# A nanobody against 6-phosphogluconolactonase, replacement by replacement

A tyrosine on a helix of the target, 6-phosphogluconolactonase from Pseudomonadota, marks this binding site. Around it lie the charged side chains of the same helix, a valine-rich strand and the end of the chain. The binder is a 124-residue nanobody with three binding loops, CDR1, CDR2 and CDR3.

Target sequence: MKPVRGELVVVPDAKAFAEYGARLFAEEAAAARGRFVAGLAGGSTPRALYERLAAAPWRDSIDWTRIDLVLGDERFVAPDDDKSNVRMIRDALTAHLPAAPRLHQVPFDGMTVDQAAAAYQQDLAEVHGAATLDPSRPFFDLCLLGMGDDGHTASLLPGQDDLLGERQRWVIPVTKGRPEARVTLTYPILESARVVVFLVSGAGKRDMLDRVLSGSDRDVPAARLRPVGRLIWLADRDAAGRWAD

Starting binder: QVQLQESGGGLVQAGGSLRLSCTTSGVTRSINALSWFRQAPGEEREFVGAIYTGFGSTYYADSVKGRFTISRDNAKNTFYLQMNSLKTEDTAVYYCAAAVIFILDFPEENFNYWGQGTQVTVSS

A model of the two together, with the target as the first chain:
Amino acid sequence: MKPVRGELVVVPDAKAFAEYGARLFAEEAAAARGRFVAGLAGGSTPRALYERLAAAPWRDSIDWTRIDLVLGDERFVAPDDDKSNVRMIRDALTAHLPAAPRLHQVPFDGMTVDQAAAAYQQDLAEVHGAATLDPSRPFFDLCLLGMGDDGHTASLLPGQDDLLGERQRWVIPVTKGRPEARVTLTYPILESARVVVFLVSGAGKRDMLDRVLSGSDRDVPAARLRPVGRLIWLADRDAAGRWAD
Amino acid sequence: QVQLQESGGGLVQAGGSLRLSCTTSGVTRSINALSWFRQAPGEEREFVGAIYTGFGSTYYADSVKGRFTISRDNAKNTFYLQMNSLKTEDTAVYYCAAAVIFILDFPEENFNYWGQGTQVTVSS
Repeated sequence: MKPVRGELVVVPDAKAFAEYGARLFAEEAAAARGRFVAGLAGGSTPRALYERLAAAPWRDSIDWTRIDLVLGDERFVAPDDDKSNVRMIRDALTAHLPAAPRLHQVPFDGMTVDQAAAAYQQDLAEVHGAATLDPSRPFFDLCLLGMGDDGHTASLLPGQDDLLGERQRWVIPVTKGRPEARVTLTYPILESARVVVFLVSGAGKRDMLDRVLSGSDRDVPAARLRPVGRLIWLADRDAAGRWAD
Repeated sequence: QVQLQESGGGLVQAGGSLRLSCTTSGVTRSINALSWFRQAPGEEREFVGAIYTGFGSTYYADSVKGRFTISRDNAKNTFYLQMNSLKTEDTAVYYCAAAVIFILDFPEENFNYWGQGTQVTVSS
């Protein structure tokens, strides 16, 4: 069986999941001819991947000084808060590296979530070297995304037409549907990628992943994402279900 | 189902060269690794080499490193084993194999699909 879009990679377990992701990150970084811009997701699935990157041999083979790390979304909380994606990324990855990459956190202090989204977009425009996106020169070299059991990705939430319909801004606030406000990247910037990888693990994701891969649900946020480059679904056996055969 | 067909086996003198081909067909899912194994009479099947199809990196058994090379022709759905500096110890039936999920190492149980094998005989 082939997905209606993208490439499916099934891994047998959590160790192989982290290993595949780390190898892909390292190889894409080595192939880049300048800076390497990577998008990072929060959650427990990518944490193991970040820990694998922070260990030999990947830690030592990657030139971290050439790397820009960008968050796909963030909880609008202090950057040292237990709920912060940037805190998890520091703890799992950047604190253990021999040289510091550029980690672009979402600003928090002294501003509203609207102001934080606007400030982050300005930072990302500086990372890109342009205020517009060009399909021939994508923003991301590699963008790692999660997928919820409801099909959300980043903080692009099902049923919120203002989020899902945003086509001008790269970064927007999310103020409904979650306990904390969020800052999320939008379809234009997430789609501006040489490679997008959906990181999908566990049996709780099986039903949603099956609907997305089969095309039986084309409306959930993850199903709508159309990168200019490659699209990869990375799934463990539990999430892949019948797709692992 | 994925189907694999080896070709290119035959008789060759020690010190000679031979290229084996493996053509893949019936692919309804991604192949993540392709491998060559060999089995001499009365022995267990042993790993020769592998390639990760997505990454392109190759791996070889110590006994063949520097002499054997794996390559691919994606347009022909074919991968190759170039065998140089052949020794009589290389005499075996050579099998190609495919894994449809990502694997960390290359024991034969990690491979889902197997070809029928092709005989390589190295004479002294």

None of these binders was made or tested; all structures and binding effects are predictions. Numbering is sequential along each chain and follows no antibody scheme. Every replacement is in the binder, and each design is built on and compared with the incumbent, the best design so far.

## Val27Arg, Val100Arg, Phe102Tyr and Leu104Thr

Val27 in CDR1 has no steady partner, and Val100 in CDR3 grazes target Asp245. Further along CDR3, Phe102 hydrogen-bonds backbone to backbone with target Val10 and rests against Val11 and Tyr20, the landmark tyrosine. Leu104 covers target Lys15, Ala16 and Glu19.

Judged against the start, these replacements confer greatly diminished predicted binding. The variant cannot be placed reliably, so contacts cannot identify the cause.

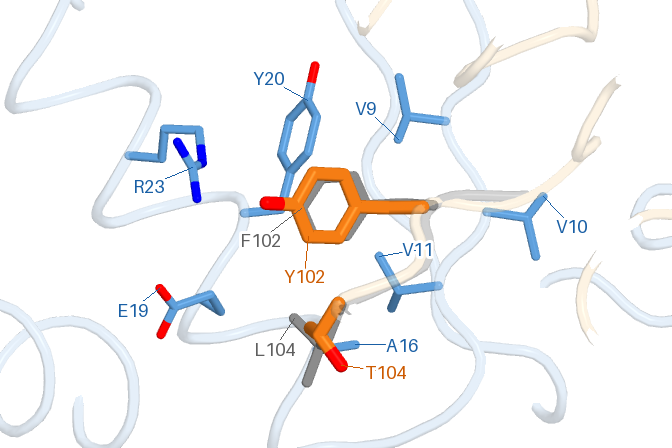
Phe102Tyr and Leu104Thr are overlaid on the starting pose near target Val10, Glu19 and Tyr20, with old side chains gray, new ones orange and target residues blue. Here and below, any dashes link polar atoms that lie close in one sampled model; the text goes by what most predictions agree on, which may be fewer bonds.

## Asn32Gln

Asn32 in CDR1 only brushes target Val9. The modeled complex suggests that glutamine tightens binding, and this design becomes the incumbent. Gln32 packs against that valine, probably because its extra methylene brings the strand within reach.

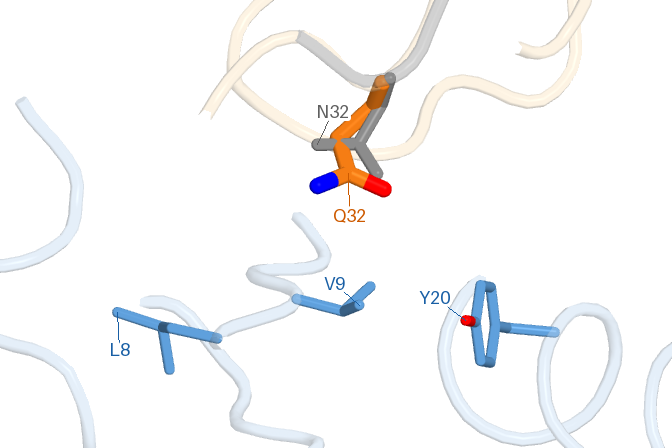
Asn32Gln is shown with target Leu8, Val9 and Tyr20.

## Tyr52Asn, Phe55Leu, Phe102Ile and Leu104Ile

In CDR2, Tyr52 skims target Arg23, while Phe55 lies across Tyr20, Arg23, Leu24 and Glu27 of the target helix. Phe102 spans strand and helix, and Leu104 covers the helix's early residues.

The model reports severely impaired binding, with no dependable pose. Losing three aromatic rings may remove too much packing surface, but no replacement can be singled out.

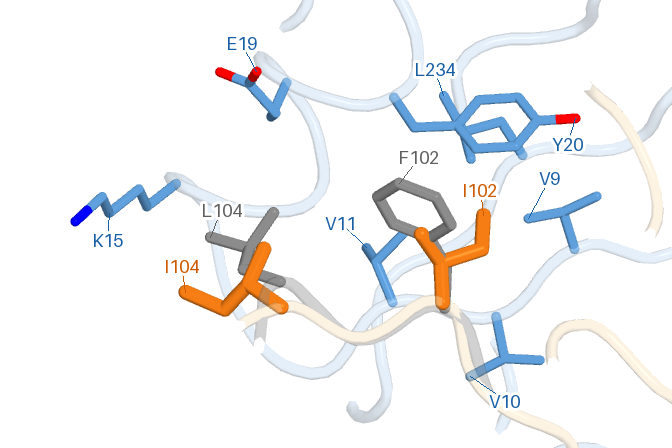
Phe102Ile and Leu104Ile are overlaid on the incumbent's pose near target Val11, Lys15 and Tyr20.

## Arg29Asp, Phe55Asn, Ile101Trp and Leu104Phe

Arg29 in CDR1 leans on target Lys2, and Ile101 in CDR3 on target Val10. Phe55 and Leu104 both meet the helix.

Against the incumbent, predicted binding is sharply diminished. No convincing complex emerges; lost hydrophobic surface at 55 and crowding in CDR3 are both possible causes.

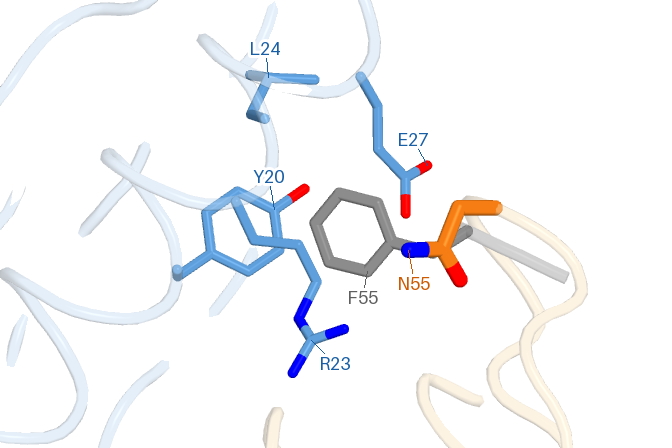
Phe55Asn is overlaid on the incumbent's pose near target Tyr20, Arg23, Leu24 and Glu27.

## Val100Arg, Ile101Met, Leu104Thr and Asp105Glu

All four sit in CDR3. Val100 lightly touches target Ala244 and Asp245, Ile101 meets target Val10, Leu104 covers target Lys15, Ala16 and Glu19, and Asp105 has no steady partner.

The modeled complex suggests tighter binding, and all four are carried forward. Arg100 hydrogen-bonds to the backbone of target Ala244 and Asp245, and flexible Met101 reaches target Pro12 and Arg237 as well as Val10. Thr104 loses target Lys15, which now forms a salt bridge with the longer acid, Glu105. Elsewhere, binder Ser57 gains a hydrogen bond to target Arg23, and Phe102 adds contact with target Glu19. Longer reach plausibly helps, but the credit belongs to the group.

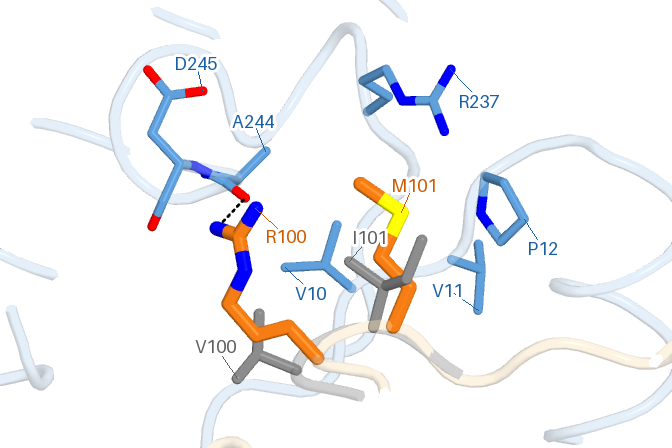
Ile101Met and Val100Arg are shown with target Val10, Pro12, Arg237, Ala244 and Asp245.

## Arg29Gln, Arg100Lys, Phe102Ile and Glu105Tyr

Arg29 touches target Lys2, Arg100 holds the target's C-terminus, Phe102 spans strand and helix, and Glu105 pairs with target Lys15.

The model's verdict is greatly impaired binding. Without a trustworthy pose, contacts cannot apportion the loss.

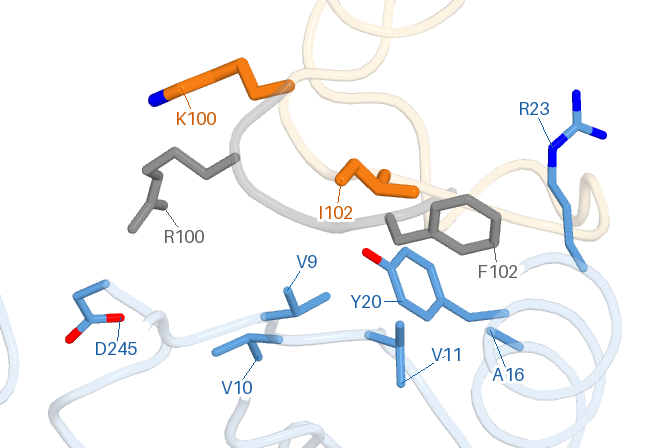
Phe102Ile and Arg100Lys are shown with target Val10, Tyr20 and Asp245.

## Phe102Ile

Here the only residue replaced is Phe102, which bonds to the backbone of target Val10 and contacts Val11, Glu19 and Tyr20.

Judged against the incumbent, isoleucine confers far weaker predicted binding, and the binder finds no reliable placement. Isoleucine is also hydrophobic, so shape probably matters: a short, branched side chain cannot cover the surface that a flat ring does. This replacement could suffice to explain both earlier losses that include it.

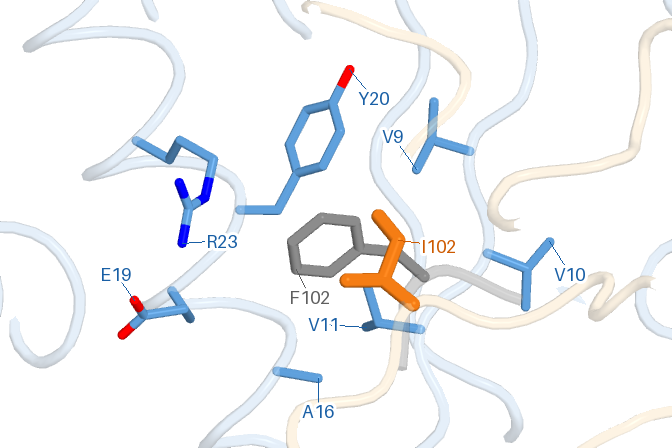
Phe102Ile is overlaid on the incumbent's pose near target Val10, Val11, Glu19 and Tyr20.

## Arg29Ala

This replacement trims the side chain resting on target Lys2 to a methyl group. The modeled complex suggests essentially unchanged binding, and the incumbent stays. Ala29 makes no steady contact, implying that the meeting of two positive side chains contributes little.

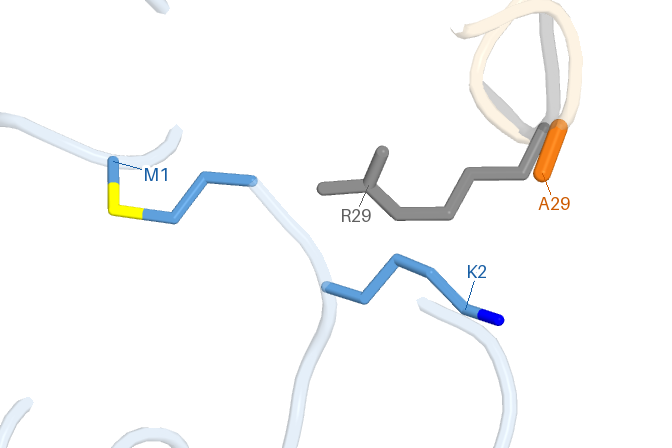
Arg29Ala is shown with target Met1 and Lys2.

## Arg29Lys

Lysine preserves the positive charge that Arg29 places beside target Lys2. The model reports roughly unaltered binding, so arginine remains. Lys29 also loses the contact, which again appears dispensable.

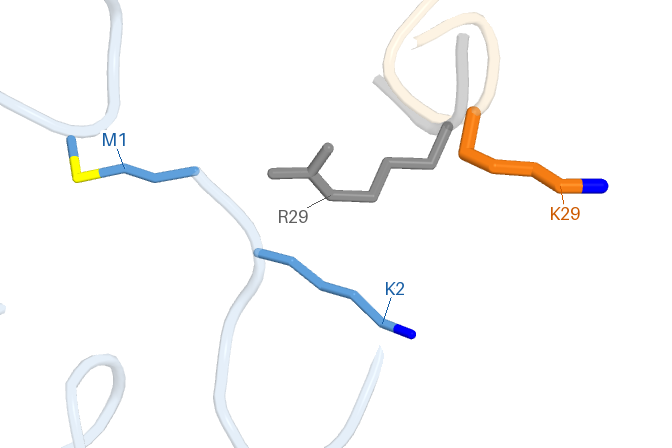
Arg29Lys is shown with target Met1 and Lys2.

## Arg29Ser, Tyr52Phe, Arg100Thr and Met101Ile

Arg29 meets target Lys2, and Tyr52 grazes target Arg23. Arg100 bonds to the target's C-terminal backbone, while Met101 lies against target Val10, Pro12 and Arg237.

Relative to the incumbent, predicted binding is greatly diminished, and the pose is uncertain. Shorter, branched residues at 100 and 101 may lose reach, although similar ones occupy both positions in the start, so the cause remains open.

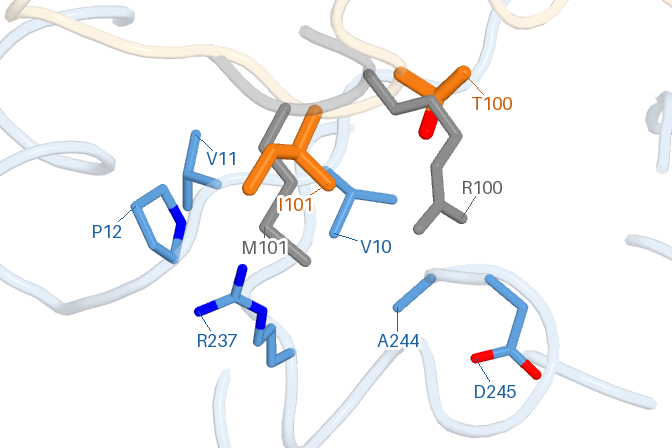
Met101Ile and Arg100Thr are shown with target Pro12, Arg237, Ala244 and Asp245.

## Arg29Ser and Thr104Leu

Arg29 rests on target Lys2, and Thr104 on target Ala16 and Glu19. The modeled complex suggests that this pair tightens binding, making it the incumbent.

Ser29 scarcely reaches target Lys2, while Leu104 regains target Lys15. The binder's Glu105 salt bridge and Ser57 hydrogen bond both disappear. Given the tolerance at 29, leucine's larger nonpolar surface is a plausible explanation, though it is not tested alone.

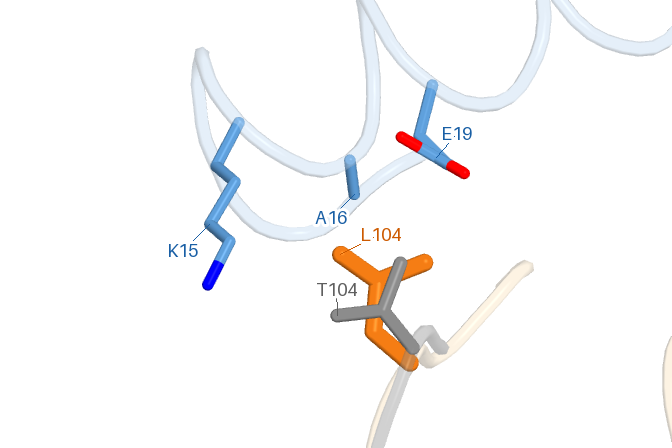
Thr104Leu is shown with target Lys15, Ala16 and Glu19.

## Phe55Ile

The Phe55 ring lies across target Tyr20, Arg23, Leu24 and Glu27. With isoleucine, the model reports severely impaired binding. Ile55 keeps target Arg23 and Glu27 but loses Tyr20 and Leu24, suggesting that the ring is what reaches the hydrophobic part of this helix face.

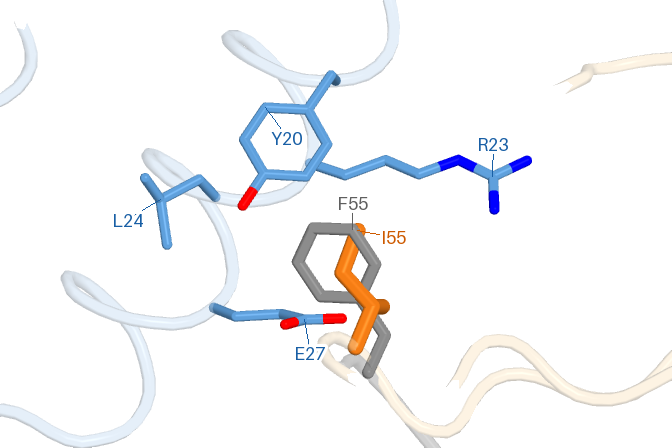
Phe55Ile is shown with target Tyr20, Arg23, Leu24 and Glu27.

## Arg100Asn

In the current incumbent, Arg100 hydrogen-bonds only to the backbone of target Asp245. Judged against that design, asparagine confers improved predicted binding and is kept. Asn100 bonds to the backbone of both target Ala244 and Asp245. Its compact amide may fit better and give up less freedom of motion than arginine does.

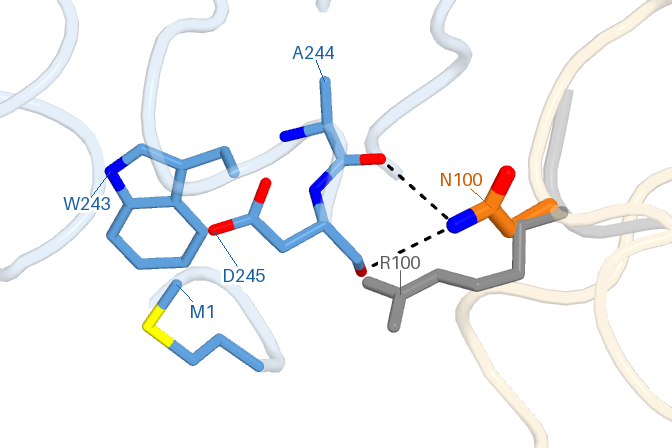
Arg100Asn is shown with target Trp243, Ala244 and Asp245.

## Phe102Trp

Phe102 now contacts target Val11 and Tyr20 while bonding to the Val10 backbone. The modeled complex suggests that tryptophan leaves binding about the same, so phenylalanine stays. Trp102 preserves these interactions and adds target Glu19. The site apparently accommodates a larger ring without rewarding it.

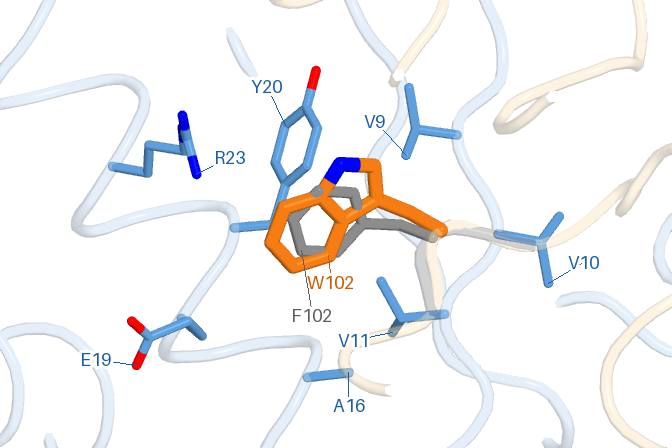
Phe102Trp is shown with target Val10, Val11, Glu19 and Tyr20.

## Tyr59Asn, Phe102Trp, Leu104Phe and Tyr113His

Tyr59 in CDR2 hydrogen-bonds to target Arg23. In CDR3, Phe102 spans strand and helix, Leu104 covers the helix, and Tyr113 brushes target Asp245.

The model reports impaired binding. Asn59 and Phe104 keep their predecessors' partners, and Trp102 adds target Val9, Glu19 and Arg23. However, His113 has no steady contact, and the unchanged binder Asn100 loses its bonds to the target's C-terminus. That loss may outweigh the added packing, though which replacement causes it is unclear.

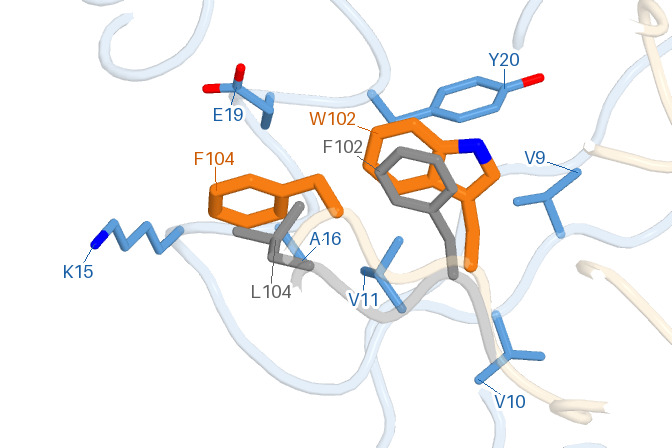
Phe102Trp and Leu104Phe are shown with target Val9, Lys15, Glu19 and Tyr20.

## Phe55Tyr, Ser57Gly, Leu104Gly and Tyr113Trp

Phe55 and Leu104 lie against the target helix, while Ser57 in CDR2 and Tyr113 make glancing contact with target Arg23 and Asp245, respectively.

Against the incumbent, predicted binding is greatly diminished, and no credible pose results. The glycines may remove packing and loosen the loops, or a hydroxyl at 55 may fit poorly; this design cannot separate those possibilities.

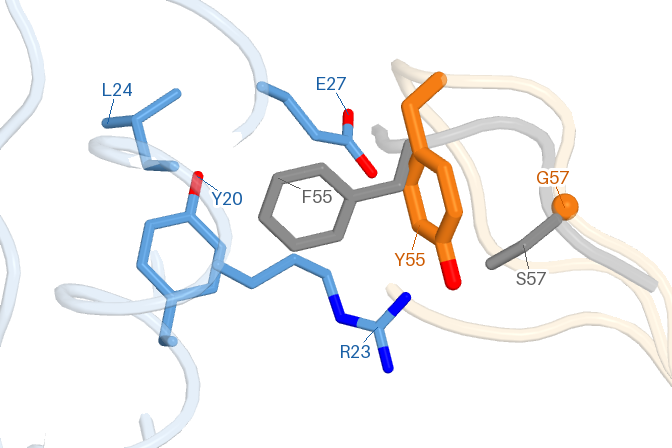
Phe55Tyr and Ser57Gly are overlaid on the incumbent's pose near target Tyr20, Arg23, Leu24 and Glu27.

## What this target wants from a binder

The best design is the one produced by Arg100Asn. Relative to the start it carries Arg29Ser, Asn32Gln, Val100Asn, Ile101Met and Asp105Glu, and it is predicted to bind far better, through a confidently modeled interface.

Final binder: QVQLQESGGGLVQAGGSLRLSCTTSGVTSSIQALSWFRQAPGEEREFVGAIYTGFGSTYYADSVKGRFTISRDNAKNTFYLQMNSLKTEDTAVYYCAAANMFILEFPEENFNYWGQGTQVTVSS

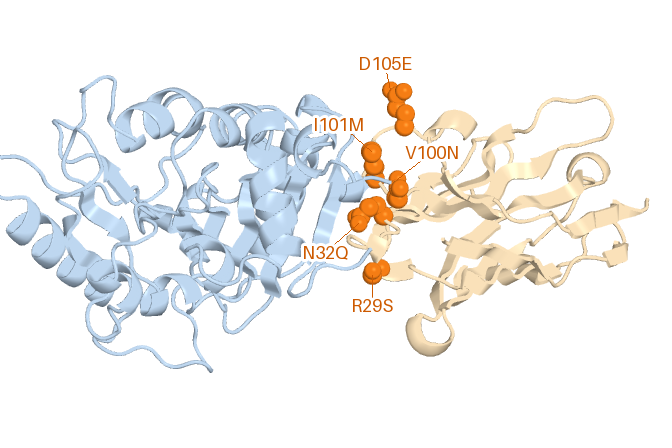
The whole final complex is shown with the target pale blue, the binder pale orange and side chains that differ from the start as orange spheres.

The predictions favor aromatic anchors at binder positions 55 and 102, both against target Tyr20. Phenylalanine suits 55, and either phenylalanine or tryptophan suits 102, whose backbone pairs with target Val10.

Around these anchors, the favored binder places Gln32 against target Val9 and the Leu8 backbone, flexible Met101 across target Val10, Pro12 and Arg237, and nonpolar Leu104 on the helix. Hydrogen bonds run from the small amide of Asn100 to the target's C-terminal backbone, and from Tyr59 to target Arg23. Binder Val27 rests on target Met1, position 29 tolerates several side chains, and the Glu105 salt bridge need not persist.

The predictions argue most clearly against isoleucine in place of either anchor ring, and more tentatively against combinations that cost Asn100 its hydrogen bonds.